# Reading a Helical Interface, Swap by Swap

The target's only phenylalanine lies third from its C-terminus, and a ring like that invites greasy partners. It belongs to a methyl-accepting chemotaxis protein from Gammaproteobacteria, and the sequence used here may be just one domain of it. Such proteins help bacteria sense chemicals. The binder is a minibinder of 91 residues. All the structures and outcomes below are computational predictions, not laboratory measurements.

Target sequence: MLRHKLLADKSLPPANLKSTTEEKAVVSGTINENMKNIANAVESTTVKSTELSVTSQQLRQMAREMKKSLSGFKL

Starting binder: LSDGEKKKILKAYAKNAKKFYKVTLKFLKLLKEIIKEVDKDKAKELKPLYKKLKKSAKRLKKAIKKLEKTGDLKDANPVKPIIVEIAEMVV

This is the structural model for those sequences.
């Protein structure tokens, strides 16, 4: 749920803003400091979302293993 | 299983639950940072998850501490459903 929601949400604002802005900057032949800051912010969020997904996978695997660790007890 | 063997298993379980808790804290830190970086509408969608997950993590910490103190199976029983709850939140 969270992984799909984050990926879907990120695909529109960062990619759309970056793509539109880069196209206009290329046509004008000018890239300014504001566009560099926007590109860096998009990259940072993408990296953290990837780390979040990896961390989510780790939590799910650990939960599966922990469900097994007490299965040998007769409760 | 002997009482000694049960204590060993419960101690290892508590250690693994503590590792799970620490990874949950890493997930919370990453999620908090993402909430700060995304636009207002996306932040609004993510904040309820952050709050719920933080509450479940606090409950997990308390349950682990109790299990570490007592070493009793009855105190391990509340730990598992919280771990499952957290794992389902992050899917």

That phenylalanine is F73. In the starting model, the binder's L1, K6, I9, L10 and L73 gathered around it. Helix 1 of the binder then ran along the target's helical surface. Y13 met M66 and L70, F20 and V23 covered the stretch around L59 and M62, and F27, L30 and I34 reached L52 and its neighbors. At the far end, E37 paired with the target's K48. Helix 3 added I83, K80 and V84 near A63, M66 and K67, while helix 2 stayed mostly at the edge.

Each trial altered the best design so far. Try to guess each verdict before reading it.

## Trial 1: V23L + K26R + E45K

V23, midway along helix 1, lay against the target's Q58, L59 and M62. K26, a turn later, only grazed T55, and E45 on helix 2 only grazed K5. The three swaps together were neither favored nor disfavored by the calculation, so the best design so far stayed as it was. L23 kept Q58 and L59 and exchanged M62 for T55. R26 still grazed T55, and K45 had no lasting partner. Leucine is as greasy as valine, which probably explains the small effect at position 23.

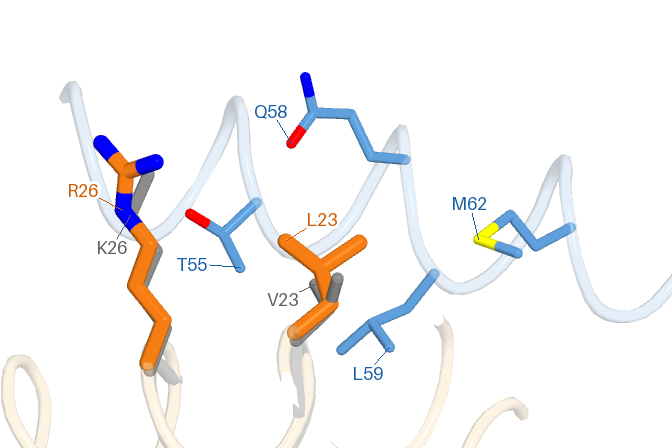
Close-up of V23L and K26R beside the target's T55, Q58, L59 and M62, with the old side chains gray, the new ones orange and the target's residues blue. Here and below, any dashes link polar atoms that lie close in one sampled model; the text goes by what most predictions agree on, which may be fewer bonds.

## Trial 2: A17L + E37A + L49G

A17 on helix 1 skimmed the target's M66. E37, near the end of that helix, hydrogen-bonded to S44 and T45 and formed a salt bridge with K48. L49 on helix 2 rested on L2. The calculation disfavored this set, and none of it was carried forward. L17 now sat firmly on M66, but A37 kept only a glancing touch on T45, and G49 hardly met L2. Losing the negative charge opposite K48 is a likely part of the cost, though the trial can't separate the three swaps.

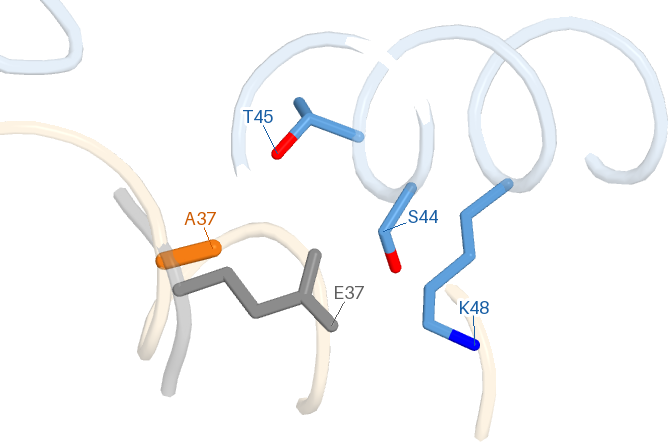
Close-up of E37A beside the target's S44, T45 and K48.

## Trial 3: F20Y + E33R + E45F

F20, in the middle of helix 1, nestled against the target's L59, M62 and A63. E33 lay along K48, and E45 brushed K5. Taken together, the swaps were disfavored by the calculation, and the best design so far was kept. Y20 held all its old neighbors and hydrogen-bonded to the backbone of L59, while F45 still only brushed K5. R33, however, put a positive charge near the positive K48, and E37 lost its hydrogen bond to S44. Repulsion between like charges may have contributed.

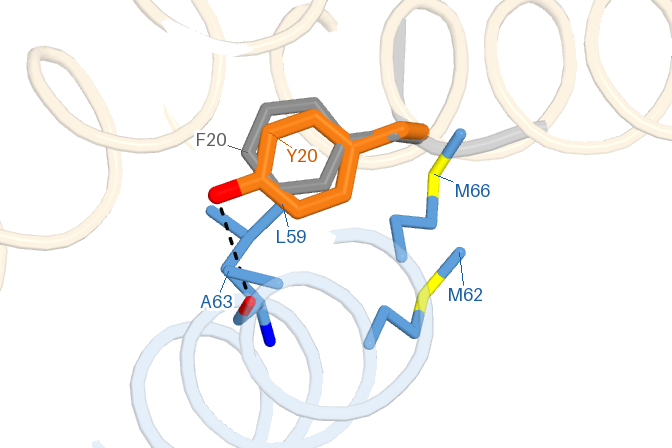
Close-up of F20Y beside the target's L59, M62, A63 and M66.

## Trial 4: K42Y + K80N + I83M

K42 on helix 2 leaned on the target's D9. On helix 3, K80 lay on K67 and I83 filled space beside A63 and M66. This combination was strongly disfavored by the calculation, so all three swaps were dropped. Y42 kept D9 and gained a hydrogen bond to the backbone of K5, and N80 stayed on K67. M83 kept M66 but let go of A63, and V23 lost M62. These modest changes don't account for so large a penalty.

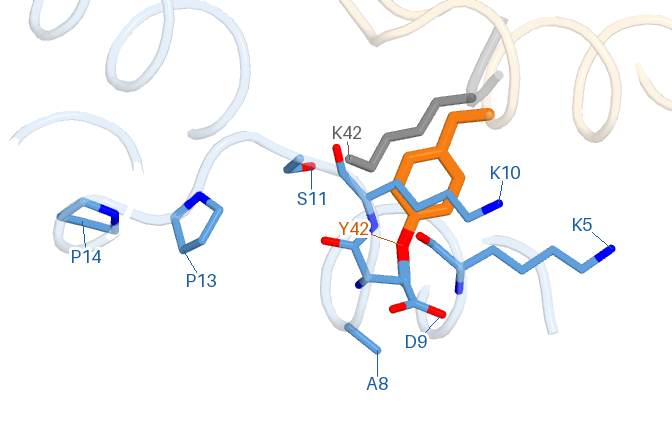
Close-up of K42Y beside the target's K5, A8, D9, K10, S11, P13 and P14.

## Trial 5: E45A + K80R + V84F

E45 grazed the target's K5, while K80 and V84, both on helix 3, rested on K67. The calculation neither favored nor disfavored the set, and the best design so far went on unchanged. A45 had no lasting partner. R80 moved to L70 and came close to K74, another positive charge, while F84 kept K67 and added A63. One possible reading is that the larger greasy surface at 84 offset the crowding of charge at 80.

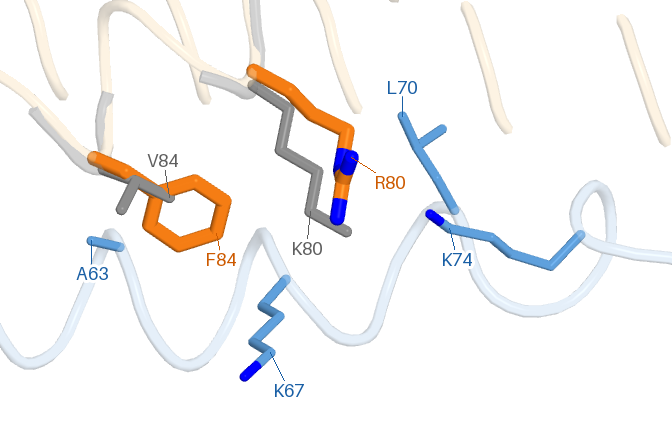
Close-up of K80R and V84F beside the target's A63, K67, L70 and K74.

## Trial 6: K42E + L73Y + V91P

K42 leaned on the target's D9. L73, at the start of helix 3, touched F73 and L75, and V91, the binder's last residue, lay on R60. Here too the calculation saw no real difference, with the trio neither favored nor disfavored, and nothing was carried forward. E42 lost its partner, as might be expected with a negative charge near D9. Y73 stayed on the target's F73, and P91 made a backbone hydrogen bond to R60. Neighboring V90 lost its backbone hydrogen bond to S56 and its contact with L59.

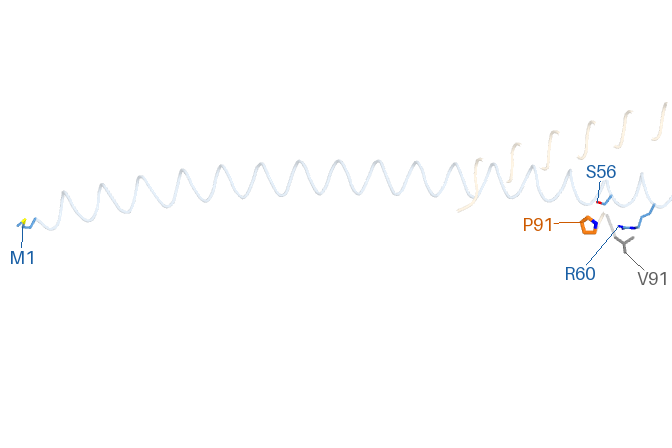
Close-up of V91P beside the target's M1, S56 and R60.

## Trial 7: D39N + L46I + L73F

D39, in the loop after helix 1, had no lasting target partner. L46 on helix 2 rested on the target's L6, and L73 touched F73 and L75. These swaps came out level, neither favored nor disfavored by the calculation, and the best design so far stood. N39 was as idle as D39, and I46 lost L6. The new F73 of the binder met the target's F73, while L10 let go of that ring. One greasy side chain probably stood in for another.

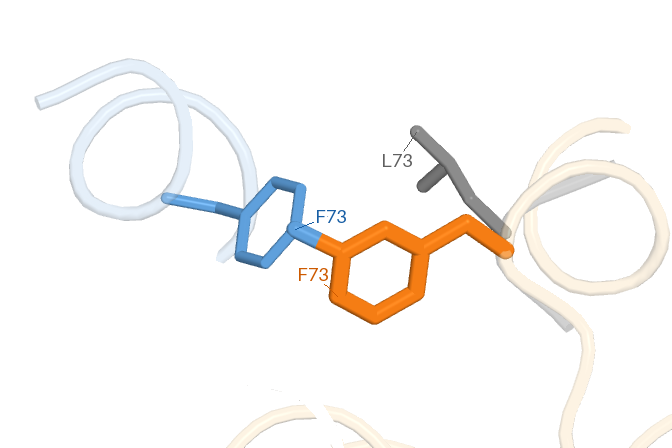
Close-up of L73F beside the target's F73, with the old binder laid onto the new pose.

## Trial 8: Y13N + L30H + A76G

Y13 on helix 1 covered the target's M66 and L70. L30, farther along, sat on E51 and L52, and A76 on helix 3 brushed L70. As a set, the swaps were strongly disfavored by the calculation, and all were left behind. The model didn't settle on a trustworthy arrangement, so no new contacts can be described. Two greasy or aromatic side chains had become more polar in a greasy part of the interface, which may explain much of the loss, but the trial doesn't say which mattered more.

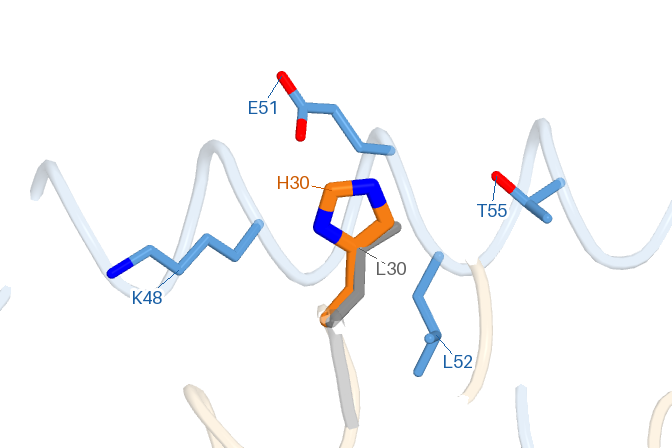
Close-up of L30H beside the target's K48, E51, L52 and T55, with the variant laid onto the earlier design's pose.

## Trial 9: Y13N + F20Y + A87S

Y13 covered the target's M66 and L70, and F20 nestled against L59, M62 and A63. A87, late in helix 3, brushed L59, R60 and A63. The verdict was disfavored by the calculation, and the best design so far was retained. N13 left M66 and L70 and touched F73 instead, and K6 lost that ring. Y20 kept its three neighbors, and S87 still brushed R60 and A63. The small polar N13 is a plausible culprit, though it wasn't tested alone.

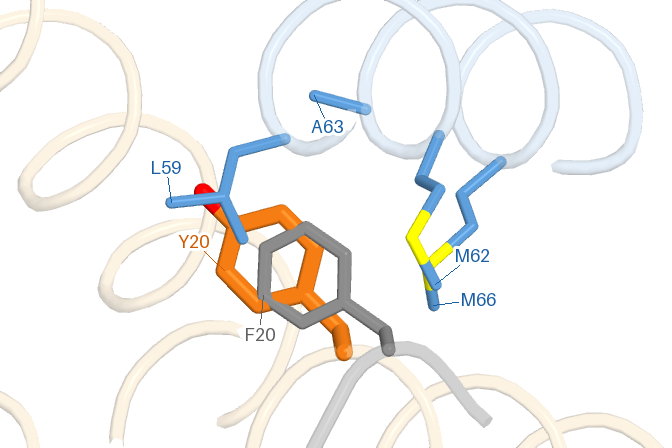
Close-up of F20Y beside the target's L59, M62, A63 and M66.

## Trial 10: V23A + A76V + K80I

V23 lay against the target's Q58, L59 and M62, A76 brushed L70, and K80 rested on K67. The calculation strongly disfavored this group, and the best design so far didn't change. A23 kept only L59. V76 and I80 both settled on L70, but K6 and L10 lost F73. Alanine's smaller side chain probably left helix 1 with less to hold, yet the gains on helix 3 came in the same trial, so the blame can't be divided.

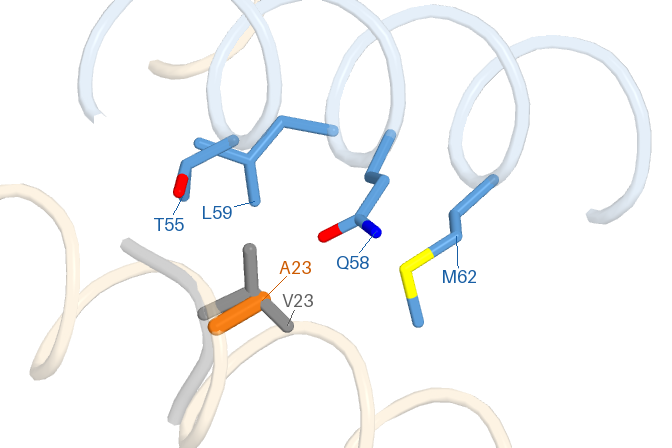
Close-up of V23A beside the target's T55, Q58, L59 and M62.

## Trial 11: V23T + K42R + L73A

V23 touched the target's Q58, L59 and M62, K42 leaned on D9, and L73 met F73 and L75. The set was neither favored nor disfavored by the calculation and wasn't adopted. T23 kept L59 and M62. R42 exchanged D9 for a hydrogen bond to the backbone of A8, and A73 kept only L75. Threonine is close to valine in size, which may be why position 23 accepted it.

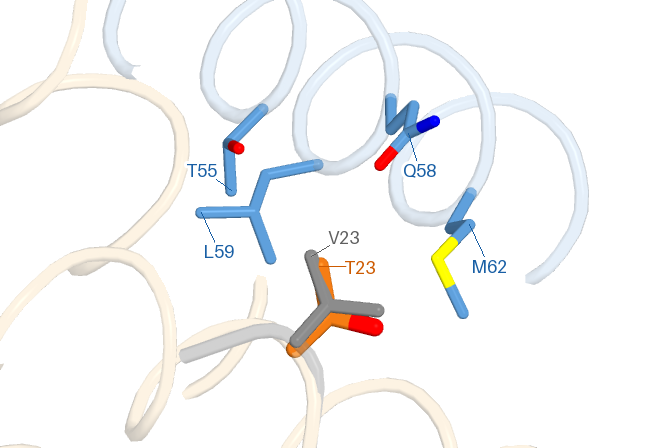
Close-up of V23T beside the target's T55, Q58, L59 and M62.

## Trial 12: L10Y + A17F + V23Q

L10, early in helix 1, touched the target's F73. A17 skimmed M66, and V23 lay against Q58, L59 and M62. Strongly disfavored by the calculation, the three were discarded. Y10 had no lasting partner, and K6 also lost F73. F17 took up M66, but Y13 gave up that same residue. Q23 kept L59 and M62. The contacts don't single out one swap as the cause.

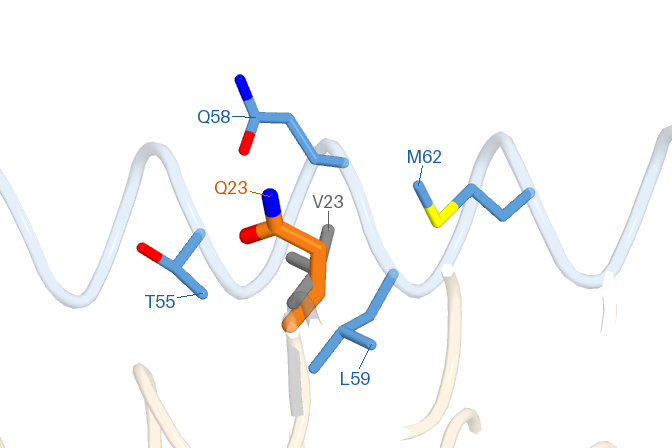
Close-up of V23Q beside the target's T55, Q58, L59 and M62.

## Trial 13: L10Y + I34S + E37Y

L10 touched the target's F73, I34 sat on K48 and L52, and E37 held S44, T45 and K48 through hydrogen bonds and a salt bridge. This set was disfavored by the calculation, leaving the best design so far in place. Y10 again found no partner, S34 only grazed L52, and Y37 rested on K48 without the hydrogen bonds or the salt bridge. Losing E37's charge probably hurt, as may the loss of greasy surface at 34.

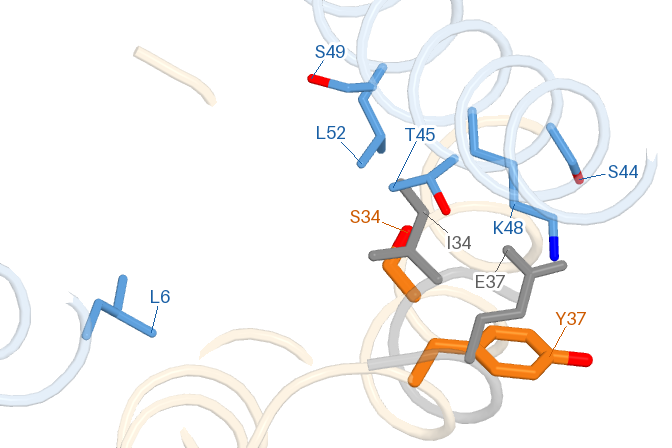
Close-up of E37Y and I34S beside the target's L6, S44, T45, K48, S49 and L52.

## Trial 14: K19M + L46Q + V90S

K19 on helix 1 lay on the target's M62, and L46 rested on L6. V90, near the C-terminus, touched S56 and L59 and made a backbone hydrogen bond to S56. The calculation called it even, neither favored nor disfavored, and no swap was kept. M19 stayed on M62, and Q46 lost L6. S90 gave up L59 but added a side-chain hydrogen bond to S56, a likely trade of greasy for polar contact. E33 also gained a salt bridge with K48.

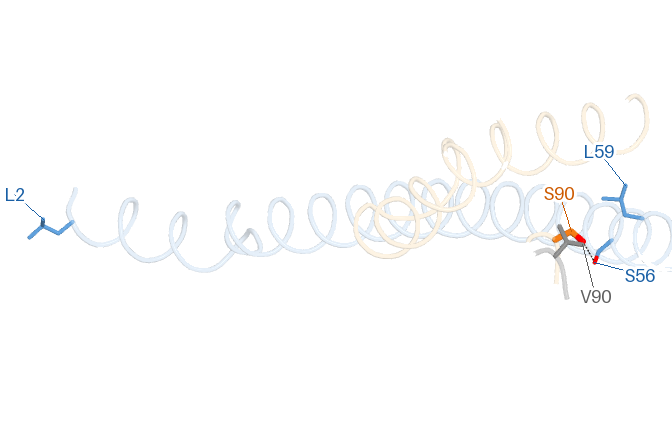
Close-up of V90S beside the target's L2, S56 and L59.

## Trial 15: Y13I + L30K + L73P

Y13 covered the target's M66 and L70, L30 sat on E51 and L52, and L73 touched F73 and L75. The calculation strongly disfavored the combination, and the best design so far was untouched. Again no trustworthy arrangement emerged, so new contacts can't be read. A charged K30 would suit L52 poorly, and proline can disturb a helix, but either swap, or Y13I, could have done the damage.

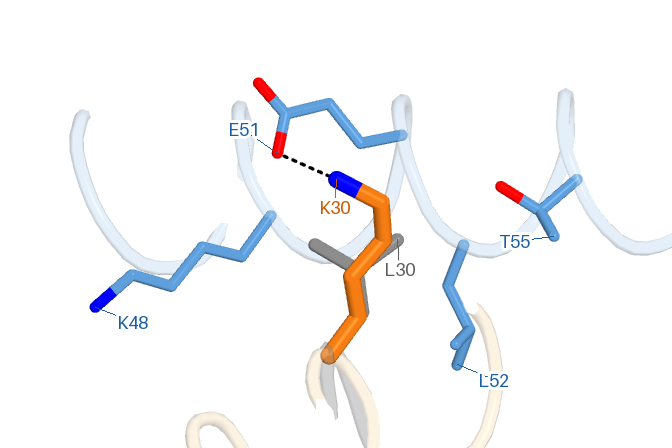
Close-up of L30K beside the target's K48, E51, L52 and T55.

## Trial 16: L1P + I9F + F27N

L1 and I9 both touched the target's F73. F27, midway along helix 1, covered L2, L52, T55, S56 and L59. This trio was favored by the calculation, and all three swaps were carried forward into a new best design. P1 kept F73, and F9 spread over S69, L70 and F73. N27 gave up L2 but hydrogen-bonded to T55 and S56, while N77 gained a hydrogen bond to K74. A polar side chain plausibly suits that threonine and serine, and a larger aromatic suits the greasy end, though the credit can't be divided.

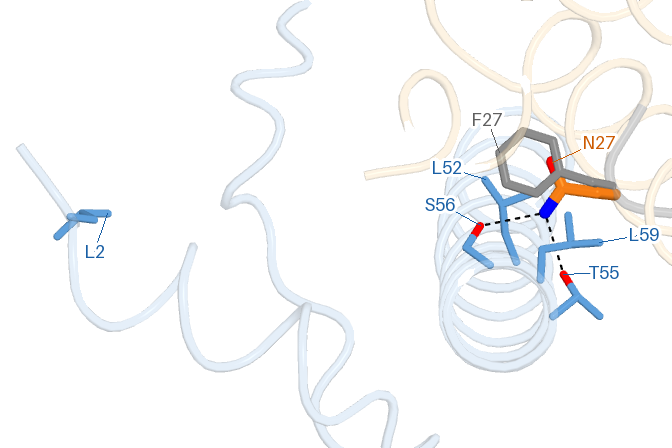
Close-up of F27N beside the target's L2, L52, T55, S56 and L59.

## Trial 17: E5R + V23A + I86V

In the new best design, E5 grazed the target's F73, V23 lay against T55, Q58 and L59, and I86 on helix 3 grazed L59. The calculation disfavored these swaps, and the design from Trial 16 remained the best. R5 and V86 touched what their predecessors had. A23 kept only L59, while K19 lost M62 and L31 lost L52. The smaller side chain at 23 is the likeliest reason, but not an isolated one.

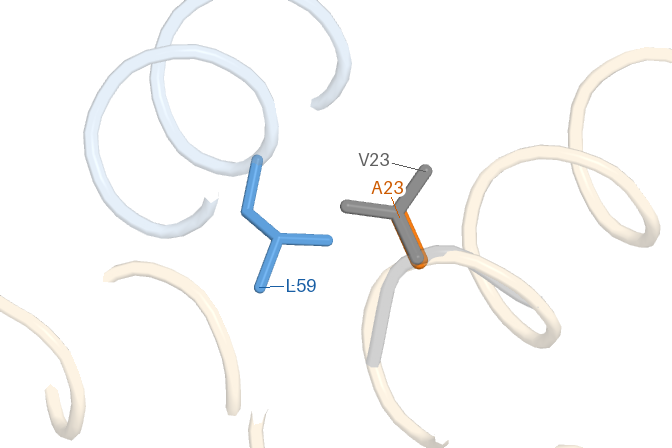
Close-up of V23A beside the target's L59, with the old binder laid onto the new pose.

## Trial 18: I34L + P78A + K80L

I34 sat on the target's K48, S49 and L52, P78 on helix 3 had no lasting partner, and K80 touched K67 and L70. The set was favored by the calculation, and all three swaps were carried forward. L34 added T45 to its neighbors, and L80 added M66. Y13 gained a hydrogen bond to the backbone of M66, and V91 a backbone hydrogen bond to R60, while L73 lost F73. Extra greasy contact may have helped, but the three swaps were never tested apart.

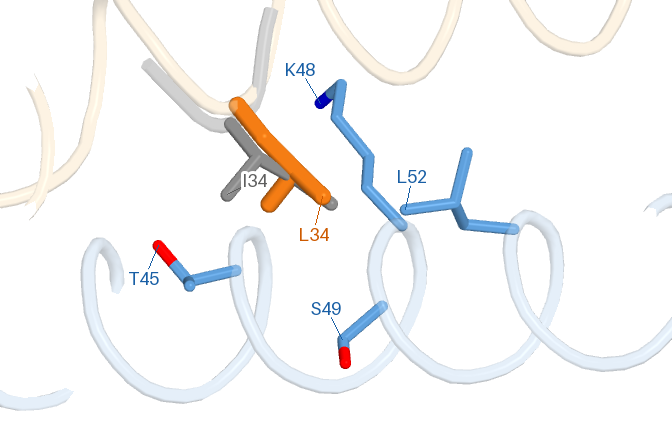
Close-up of I34L beside the target's T45, K48, S49 and L52.

## The Best Design and What This Target Wants

The overall best design is the one from Trial 18, carrying L1P, I9F, F27N, I34L, P78A and K80L. It was favored over the start by the calculation; whether it binds is unknown.

Final binder: PSDGEKKKFLKAYAKNAKKFYKVTLKNLKLLKELIKEVDKDKAKELKPLYKKLKKSAKRLKKAIKKLEKTGDLKDANAVLPIIVEIAEMVV

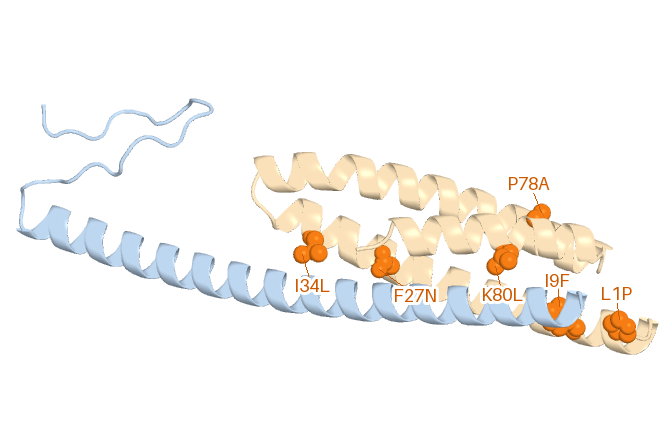
The whole final complex, with the target pale blue, the binder pale orange and the side chains that differ from the start shown as orange spheres.

The predictions favor a helix 1 that is greasy along its middle and selectively polar where the target is. At the F73 end, F9 belongs to a favored set. Y13 should probably stay aromatic, since asparagine and isoleucine there appeared only in disfavored sets. Position 23 accepted valine, leucine and threonine, but alanine went with disfavored sets twice and glutamine once. L30 seems best left greasy, as histidine and lysine both came with strong penalties. At 34, leucine joined a favored set and serine a disfavored one.

Polar chemistry appears to earn its place at two points. N27 faces T55 and S56, and E37 answers K48. Replacing E37 with alanine or tyrosine was disfavored both times, always alongside other swaps.

Other positions look forgiving. L73 changed to tyrosine, phenylalanine or alanine without clear effect, and 46 was similarly tolerant. Position 80 is harder to read: leucine appeared in a favored set, arginine in a neutral one, and isoleucine and asparagine in strongly disfavored ones. Greasiness alone doesn't explain that.

What to avoid, then, is shrinking position 23, removing the negative charge at 37, or placing polar groups at 13 and 30. Adding positive charge beside K48 also looks unwise, though only one mixed trial tested it. Since every trial combined swaps, these are leanings, best checked one swap at a time.